The target is a nucleotidyltransferase domain-containing protein from Roseburia.

Target sequence: MPVSISNILREYVKGIKNIFGCDYEKTILYGSYARGDNRLDSDIDIMILVKCDDDMIHQYMRAVRDFTYDINEKYDSEIMPIVKNAEHFKIWIPNYPFYNNVAKEGIEINV

Starting nanobody, numbered sequentially rather than by an antibody scheme: EVQLVESGGGLVQPGGSLTLSCAASGFTFSDYLIAWYRQAPGKKRELVAGVYSDGSTFYMDSVKGRFTISRDNAKNSVYLQMNSLRAEDTAVYYCAALPPDPFLSNYWGQGTLVTVSS

Predicted starting complex, target first:
Amino acid sequence: MPVSISNILREYVKGIKNIFGCDYEKTILYGSYARGDNRLDSDIDIMILVKCDDDMIHQYMRAVRDFTYDINEKYDSEIMPIVKNAEHFKIWIPNYPFYNNVAKEGIEINV
Amino acid sequence: EVQLVESGGGLVQPGGSLTLSCAASGFTFSDYLIAWYRQAPGKKRELVAGVYSDGSTFYMDSVKGRFTISRDNAKNSVYLQMNSLRAEDTAVYYCAALPPDPFLSNYWGQGTLVTVSS
């Protein structure tokens, strides 16, 4: 995980785990920060994988957006989360180029 | 409102054929990757076949040569032609749409039941 954003991301993922509880599975950093070709003002691209379906994800999304806003204000950061069902992500890796790229280049964030 | 509506399911004998249809509305259909899933009783959902926006296709190994996916962008529809059906093809078949932009939502249909039985 890039040292420049590691403290921000540890705090962010702890809060995300708290929001989703037992529905949380894992978080993947992707995009320029994961590749190491980011600028300081680049978006911090985050995929949050959860065990619940899209209807339940929708119900969590207000909390996710509000928390993301608070972290971004606190650190002057541009965290850009997407939330997806973990099984859906896994099934589609071979056949959806975006998910394939996340799986190849992404860095799992462990806290 | 986005809708994906599957049709064409039913009861068919082994070796028979069915055509499933998926009619879409409420989004720019031609930009989306459209796919069929199936879920047999007590089993996990599995991806059966898909058709990309450029018309290219993919299939799971167990249906290659038996199933053909196609799309008609003028009718906002995707079809799954299923030939040489086997008992193992019995499942609820779902249509799904995956967006070109990962920040957009995926869309799912309600499913149509296919039963292959003598």
């Amino acid at each position: 995980m890039p040292v420049s954003i590691s403290n921000i991301l540890r705090e962010y993922v702890k809060g995300i785990k708290n929001i989703f509880g037992c529905d949380y599975e894992k978080t993947i950093l992707y995009g320029s920060y994961a590749r190491g070709d980011n600028r300081l003002d680049s978006d911090i691209d985050i995929m949050i994988l959860v065990k619940c379906d899209d209807d339940m994800i929708h119900q969590y999304m207000r909390a996710v957006r509000d928390f993301t806003y608070d972290i971004n204000e606190k650190y002057d950061s541009e965290i850009m989360p997407i939330v997806k069902n973990a099984e859906h992500f896994k099934i589609w890796i071979p056949n959806y180029p975006f998910y394939n790229n996340v799986a190849k280049e992404g860095i799992e964030i462990n806290v | 409102e986005v809708q994906l509506v599957e049709s064409g399911g039913g009861l068919v004998q082994p070796g028979g054929s069915l055509t499933l249809s998926c009619a879409a509305s409420g989004f720019t259909f031609s930009d989306y990757l459209i796919a069929w899933y199936r879920q047999a009783p007590g089993k996990k959902r599995e991806l059966v076949a898909g058709v990309y926006s450029d018309g290219s296709t993919f299939y799971m190994d167990s249906v290659k040569g038996r199933f053909t996916i196609s799309r008609d962008n003028a009718k906002n529809s995707v079809y799954l032609q299923m030939n040489s059906l086997r008992a193992e093809d019995t499942a609820v078949y779902y249509c799904a749409a995956l967006p070109p932009d990962p920040f957009l939502s995926n869309y799912w249909g309600q499913g149509t039941l296919v039963t292959v039985s003598s």

Every structure here is computed, and every verdict on binding is a prediction from a modeled interface, not a measurement.

## Mutant 1: F103H

The binder's F103, in the CDR3 loop, rests against target M80 and I82. What happens with histidine there?

Result: Predicted affinity is about the same, so the starting design remains the reference, the best design so far. H103 keeps only the contact with target I82, suggesting that target M80 is dispensable.

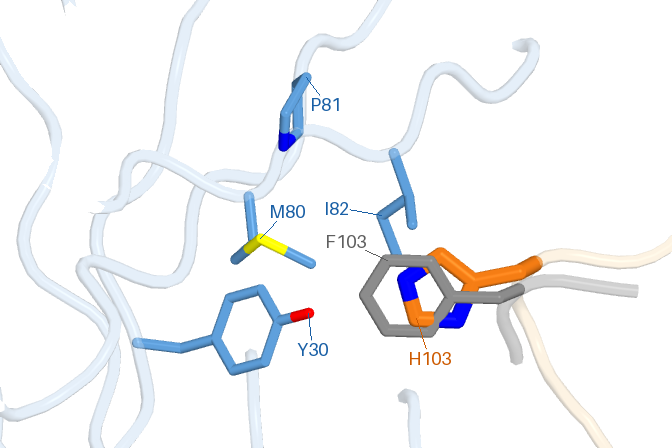
F103H beside target Y30, M80, P81 and I82, with the old side chain gray, the new one orange and target residues blue. Here and below, any dashes link polar atoms that lie close in one sampled model; the description keeps to bonds found in a majority of the models.

## Mutant 2: F58Q, P102Y

F58, in CDR2, lies against target W92 and N95. P102 touches target F98 and hydrogen-bonds through its backbone to target K84. How do glutamine and tyrosine compare?

Result: The mutant scores far below the reference and cannot be placed reliably on the target. Lost aromatic packing or a crowded CDR3 could be responsible.

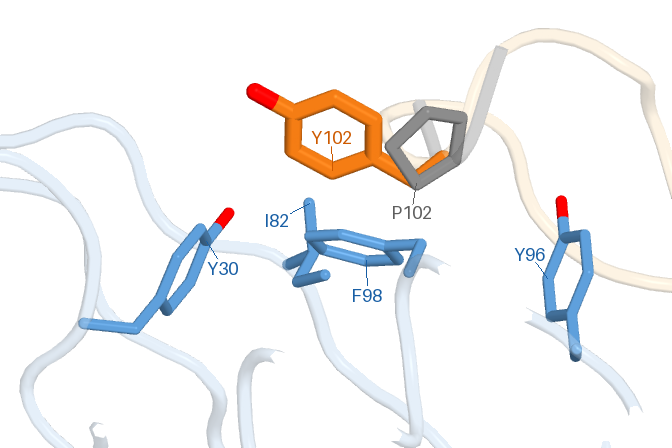
P102Y with target Y30, I82, Y96 and F98.

## Mutant 3: L33Y, P102A

L33, in CDR1, contacts target W92, while P102 meets target K84 and F98. What if the first grows and the second loses its ring?

Result: The calculation disfavors the pair. With no dependable model of the complex, the two effects cannot be separated.

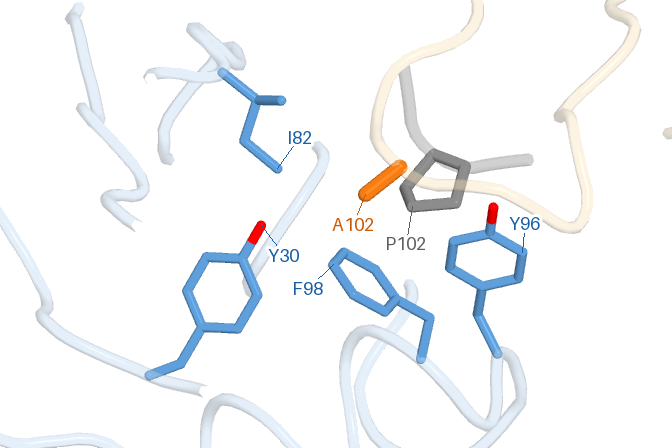
P102A near target Y30, I82, Y96 and F98.

## Mutant 4: F103Y, L104D, S105D

F103 sits on target M80 and I82, L104 grazes target K84, and S105 has no consistent partner. What do a hydroxyl and two acids do to CDR3?

Result: Predicted affinity is higher, and all three mutations enter the reference. Y103 and D104 keep their predecessors' contacts, and D105 brushes target H58. Negative charge may suit the nearby lysine and histidine, but no single mutation can take the credit.

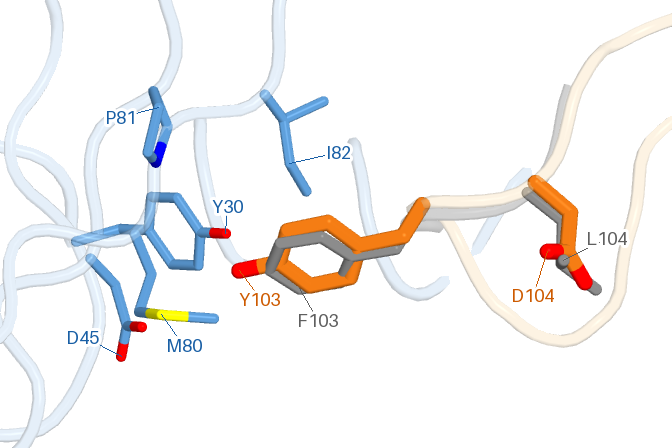
F103Y and L104D with target Y30, D45, M80, P81 and I82.

## Mutant 5: Y52A, P102G, Y103G

Y52, in CDR2, hydrogen-bonds to the backbone of target N95. P102 and Y103 together cover target M80, I82 and F98. What follows from trimming all three?

Result: This mutant is predicted to bind worse. A52 loses steady contact, G102 keeps only its backbone bond to target K84, and G103 just skims target I82. Other binder residues lose contacts with target H88 and I91, so removing these side chains seems to loosen the wider interface.

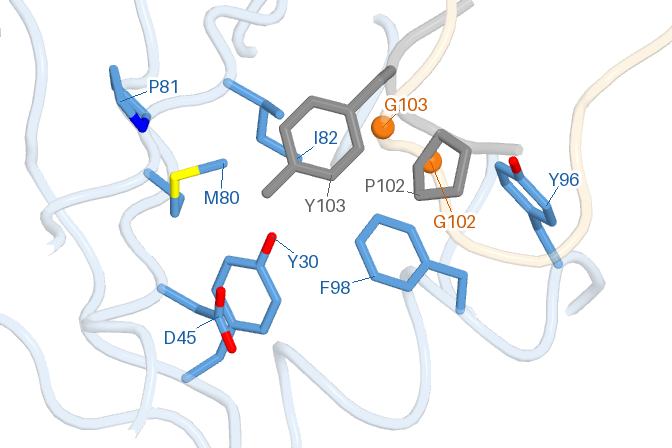
P102G and Y103G among target Y30, D45, M80, P81, I82, Y96 and F98.

## Mutant 6: P99F

The backbone of P99, in CDR3, hydrogen-bonds to target Y96. How does phenylalanine fare here?

Result: It underperforms badly in silico. No trustworthy pose emerges, though one plausible reason is that the large ring does not fit.

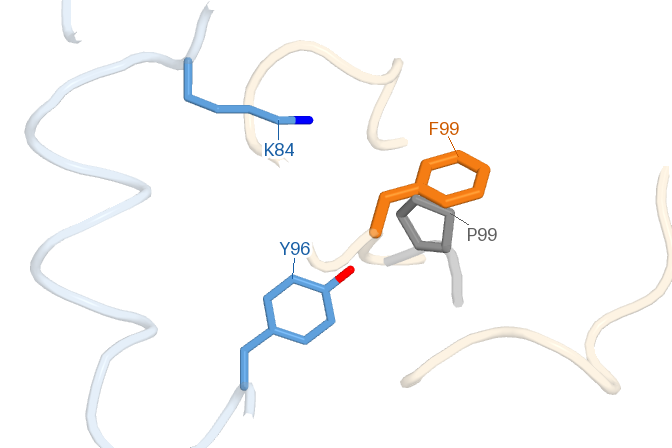
P99F laid onto the reference pose, with target K84 and Y96.

## Mutant 7: L98H

L98, in CDR3, nestles among target H88, W92 and Y96. What does histidine do between these rings?

Result: Predicted affinity is lower. Of the three, H98 holds only target W92. The binder's L47 also loses target I91, and its N106 loses a hydrogen bond to target H88. A flat, polar ring probably fills this space less well than an aliphatic side chain.

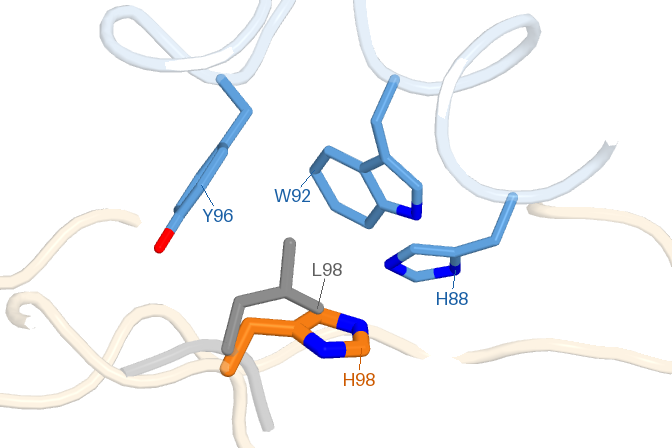
L98H with target H88, W92 and Y96.

## Mutant 8: S56N, Y103F, N106D

S56, in CDR2, makes no lasting contact, Y103 leans on target M80 and I82, and N106 hydrogen-bonds to target H88. How do these three substitutions add up?

Result: The mutant scores below the reference. N56 stays unengaged and F103 packs as before. D106 keeps the hydrogen bond and adds a salt bridge to target K84, but P102 loses its backbone bond to that lysine. The acid may compete for it, although the missing hydroxyl at 103 could also matter.

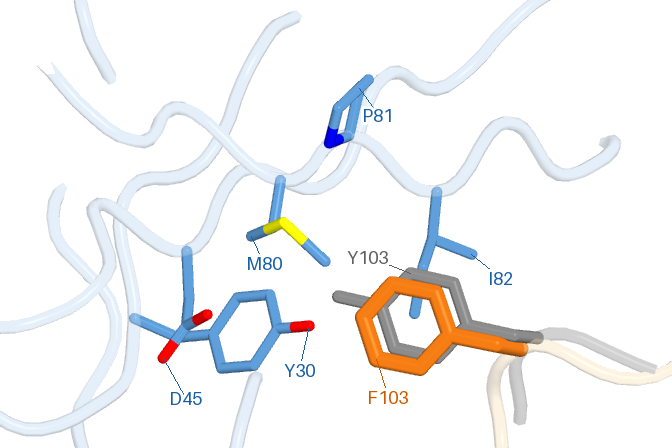
Y103F beside target Y30, D45, M80, P81 and I82.

## Mutant 9: F58Q, P99L

F58 covers target W92 and N95, and the P99 backbone bonds to target Y96. What comes of pairing glutamine with leucine?

Result: The calculation strongly disfavors them and finds no convincing pose. Both positions appear in earlier large drops, so either mutation could be the cause.

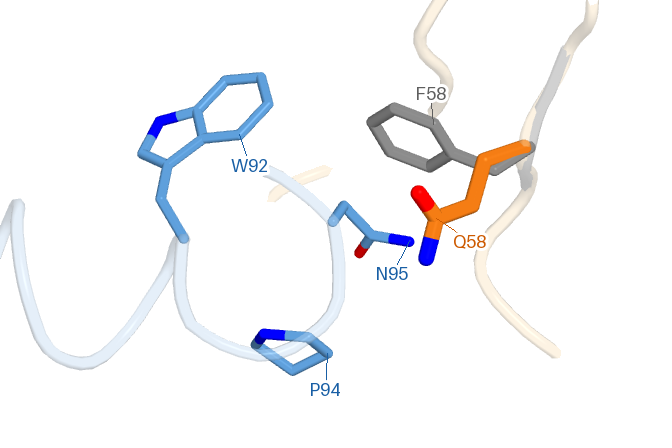
F58Q laid onto the reference pose, with target W92, P94 and N95.

## Mutant 10: L33N, Y103F

L33 touches target W92, and Y103 meets target M80 and I82. What if the first turns polar and the second sheds its hydroxyl?

Result: Predicted affinity is far lower, and the binder's placement is uncertain. Other designs dock with F103, so suspicion falls on L33N, which puts an amide where a hydrophobic side chain met the tryptophan.

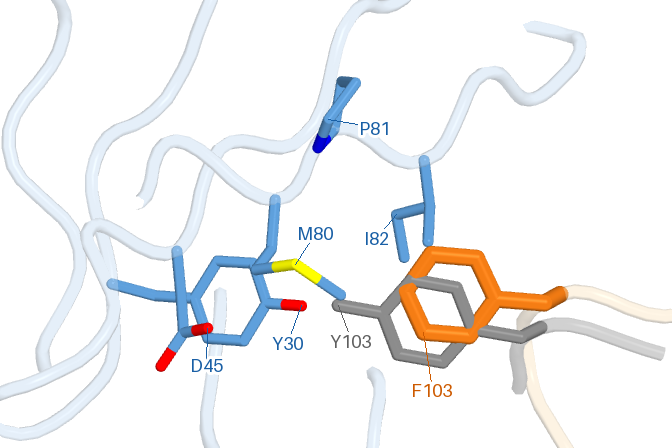
Y103F with target Y30, D45, M80, P81 and I82.

## Mutant 11: L33V, L98I

Both leucines contact target W92, and L98 also reaches target H88 and Y96. How do beta-branched replacements compare?

Result: The pair outperforms the reference in silico and replaces it. Both residues still meet target W92, and I98 keeps target Y96 while giving up target H88. Further along CDR3, the D104 backbone gains a hydrogen bond to target K84, and D105 gains one to target H58. The new shapes may let the loop settle more snugly.

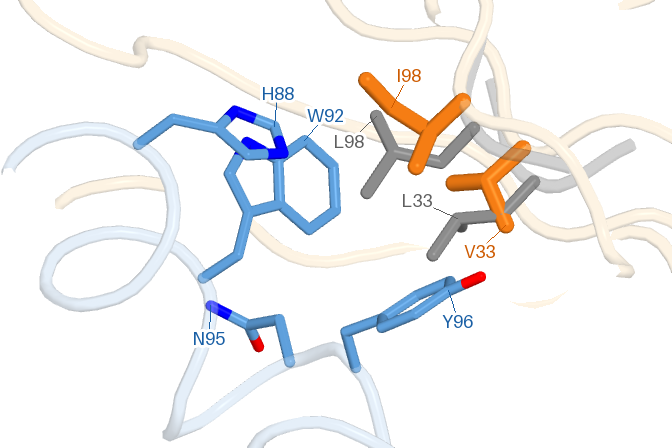
L98I and L33V with target H88, W92, N95 and Y96.

## Mutant 12: I98L

I98 lies against target W92 and Y96. What does restoring leucine do while V33 stays?

Result: The reversal is predicted to bind worse, despite regaining contact with target H88. Isoleucine itself therefore helps in this background, perhaps through its more constrained shape, but the contacts do not explain why.

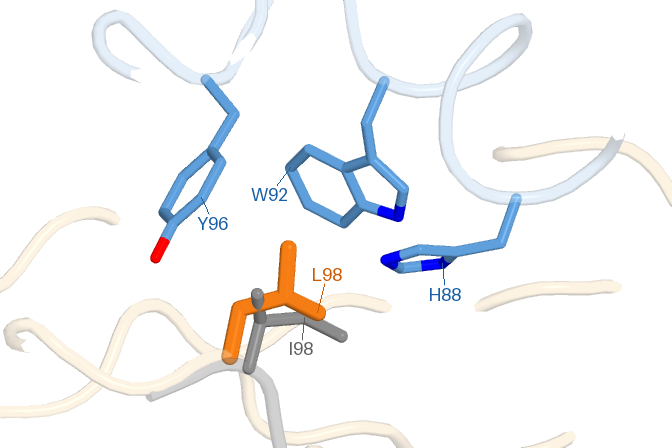
I98L near target H88, W92 and Y96.

## Mutant 13: Y52F

Y52 hydrogen-bonds to the backbone of target N95. What happens when only its hydroxyl is removed?

Result: The mutant scores far below the reference, with no reliable pose. Phenylalanine's side chain cannot make that bond, which suggests it is an important anchor.

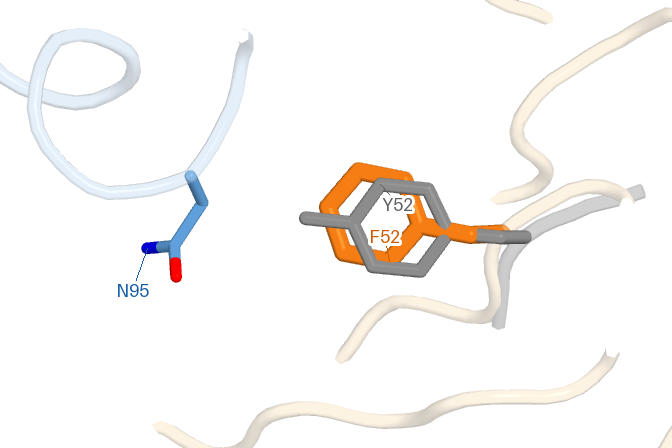
Y52F beside target N95.

## Mutant 14: F58S, D101L, P102F

F58 rests on target W92 and N95, D101 brushes target Y96, and P102 engages target I82, K84 and F98. How does a smaller residue in CDR2 combine with two larger hydrophobic ones in CDR3?

Result: Predicted binding is much worse. The complex is too uncertain to interpret, but the drop echoes earlier mutants involving binder positions 58 and 102.

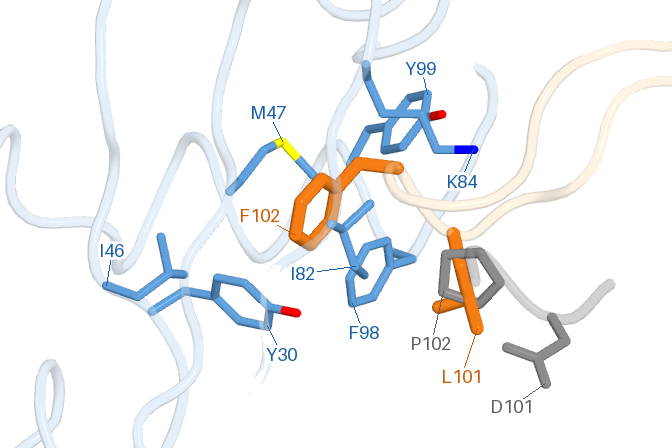
P102F and D101L laid onto the reference pose, with target Y30, I46, M47, I82, K84, F98 and Y99.

## Mutant 15: F58R

F58 presses its ring against target W92 and N95. What does a long, charged arginine do instead?

Result: It is strongly disfavored by the calculation. R58 touches target I91 and hydrogen-bonds to that residue's backbone and to target N95, but leaves target W92. Among other shifts, the binder's Y52 trades its bond to the target N95 backbone for another bond to that residue and contact with target W92. The new interactions apparently cannot replace the original aromatic packing and backbone anchor.

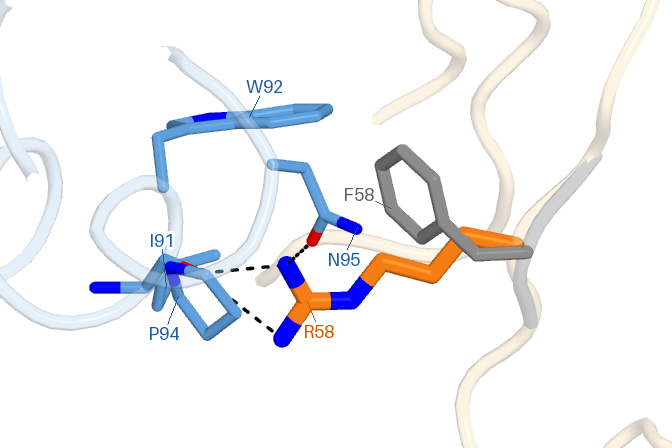
F58R, with the old binder laid onto the new pose, beside target I91, W92, P94 and N95.

## Mutant 16: P99A

P99 reaches target Y96 through a backbone hydrogen bond. How does alanine do in its place?

Result: The mutant scores above the reference and succeeds it. A99 keeps the bond, and the neighboring P100 backbone adds another to target Y96. The bonds from D104 to target K84 and from N106 to target H88 disappear. A small, less constrained residue may let the loop adjust without the bulk of phenylalanine or leucine.

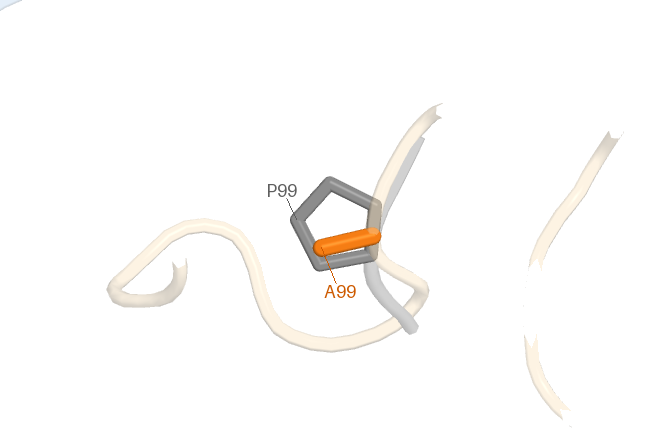
P99A, with no target residue close enough to be drawn.

## What this target wants

The best design carries L33V, L98I, P99A, F103Y, L104D and S105D. It is predicted to bind far better than the start, with moderate confidence in its modeled interface.

Final sequence: EVQLVESGGGLVQPGGSLTLSCAASGFTFSDYVIAWYRQAPGKKRELVAGVYSDGSTFYMDSVKGRFTISRDNAKNSVYLQMNSLRAEDTAVYYCAAIAPDPYDDNYWGQGTLVTVSS

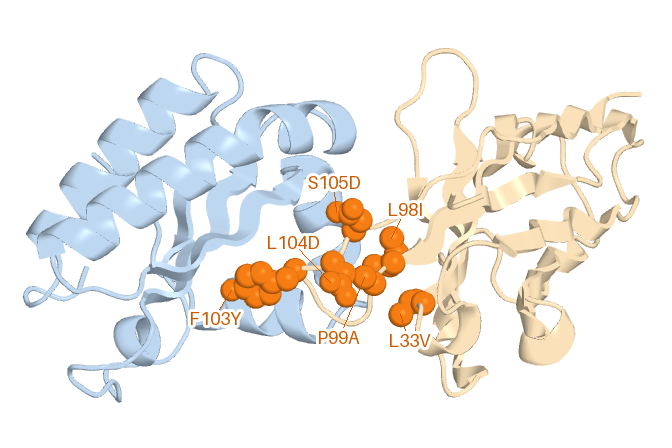
The final complex, target pale blue and binder pale orange, with side chains that differ from the start as orange spheres.

The predictions favor a hydrophobic cradle around target W92, built from the binder's V33, A35, Y37, L47, F58 and I98, with Y37 also supplying a hydrogen bond. They prefer a modest aliphatic residue at 33, phenylalanine at 58, and isoleucine over leucine or histidine at 98. Beside the cradle, they favor tyrosine at 52 for its bond to the target N95 backbone.

In CDR3, the favored arrangement uses the backbones of A99 and P100 to hold target Y96, and P102 to meet target I82, K84 and F98. A ring at 103 covers target I82, followed by two aspartates, though these three mutations are supported only as a group.

The calculations argue against bulk at 99, polar residues at 58 or 98, and removing the Y52 hydroxyl. Combined mutants also caution against asparagine or tyrosine at 33 and against replacing P102. An extra contact or salt bridge does not by itself mean higher predicted affinity.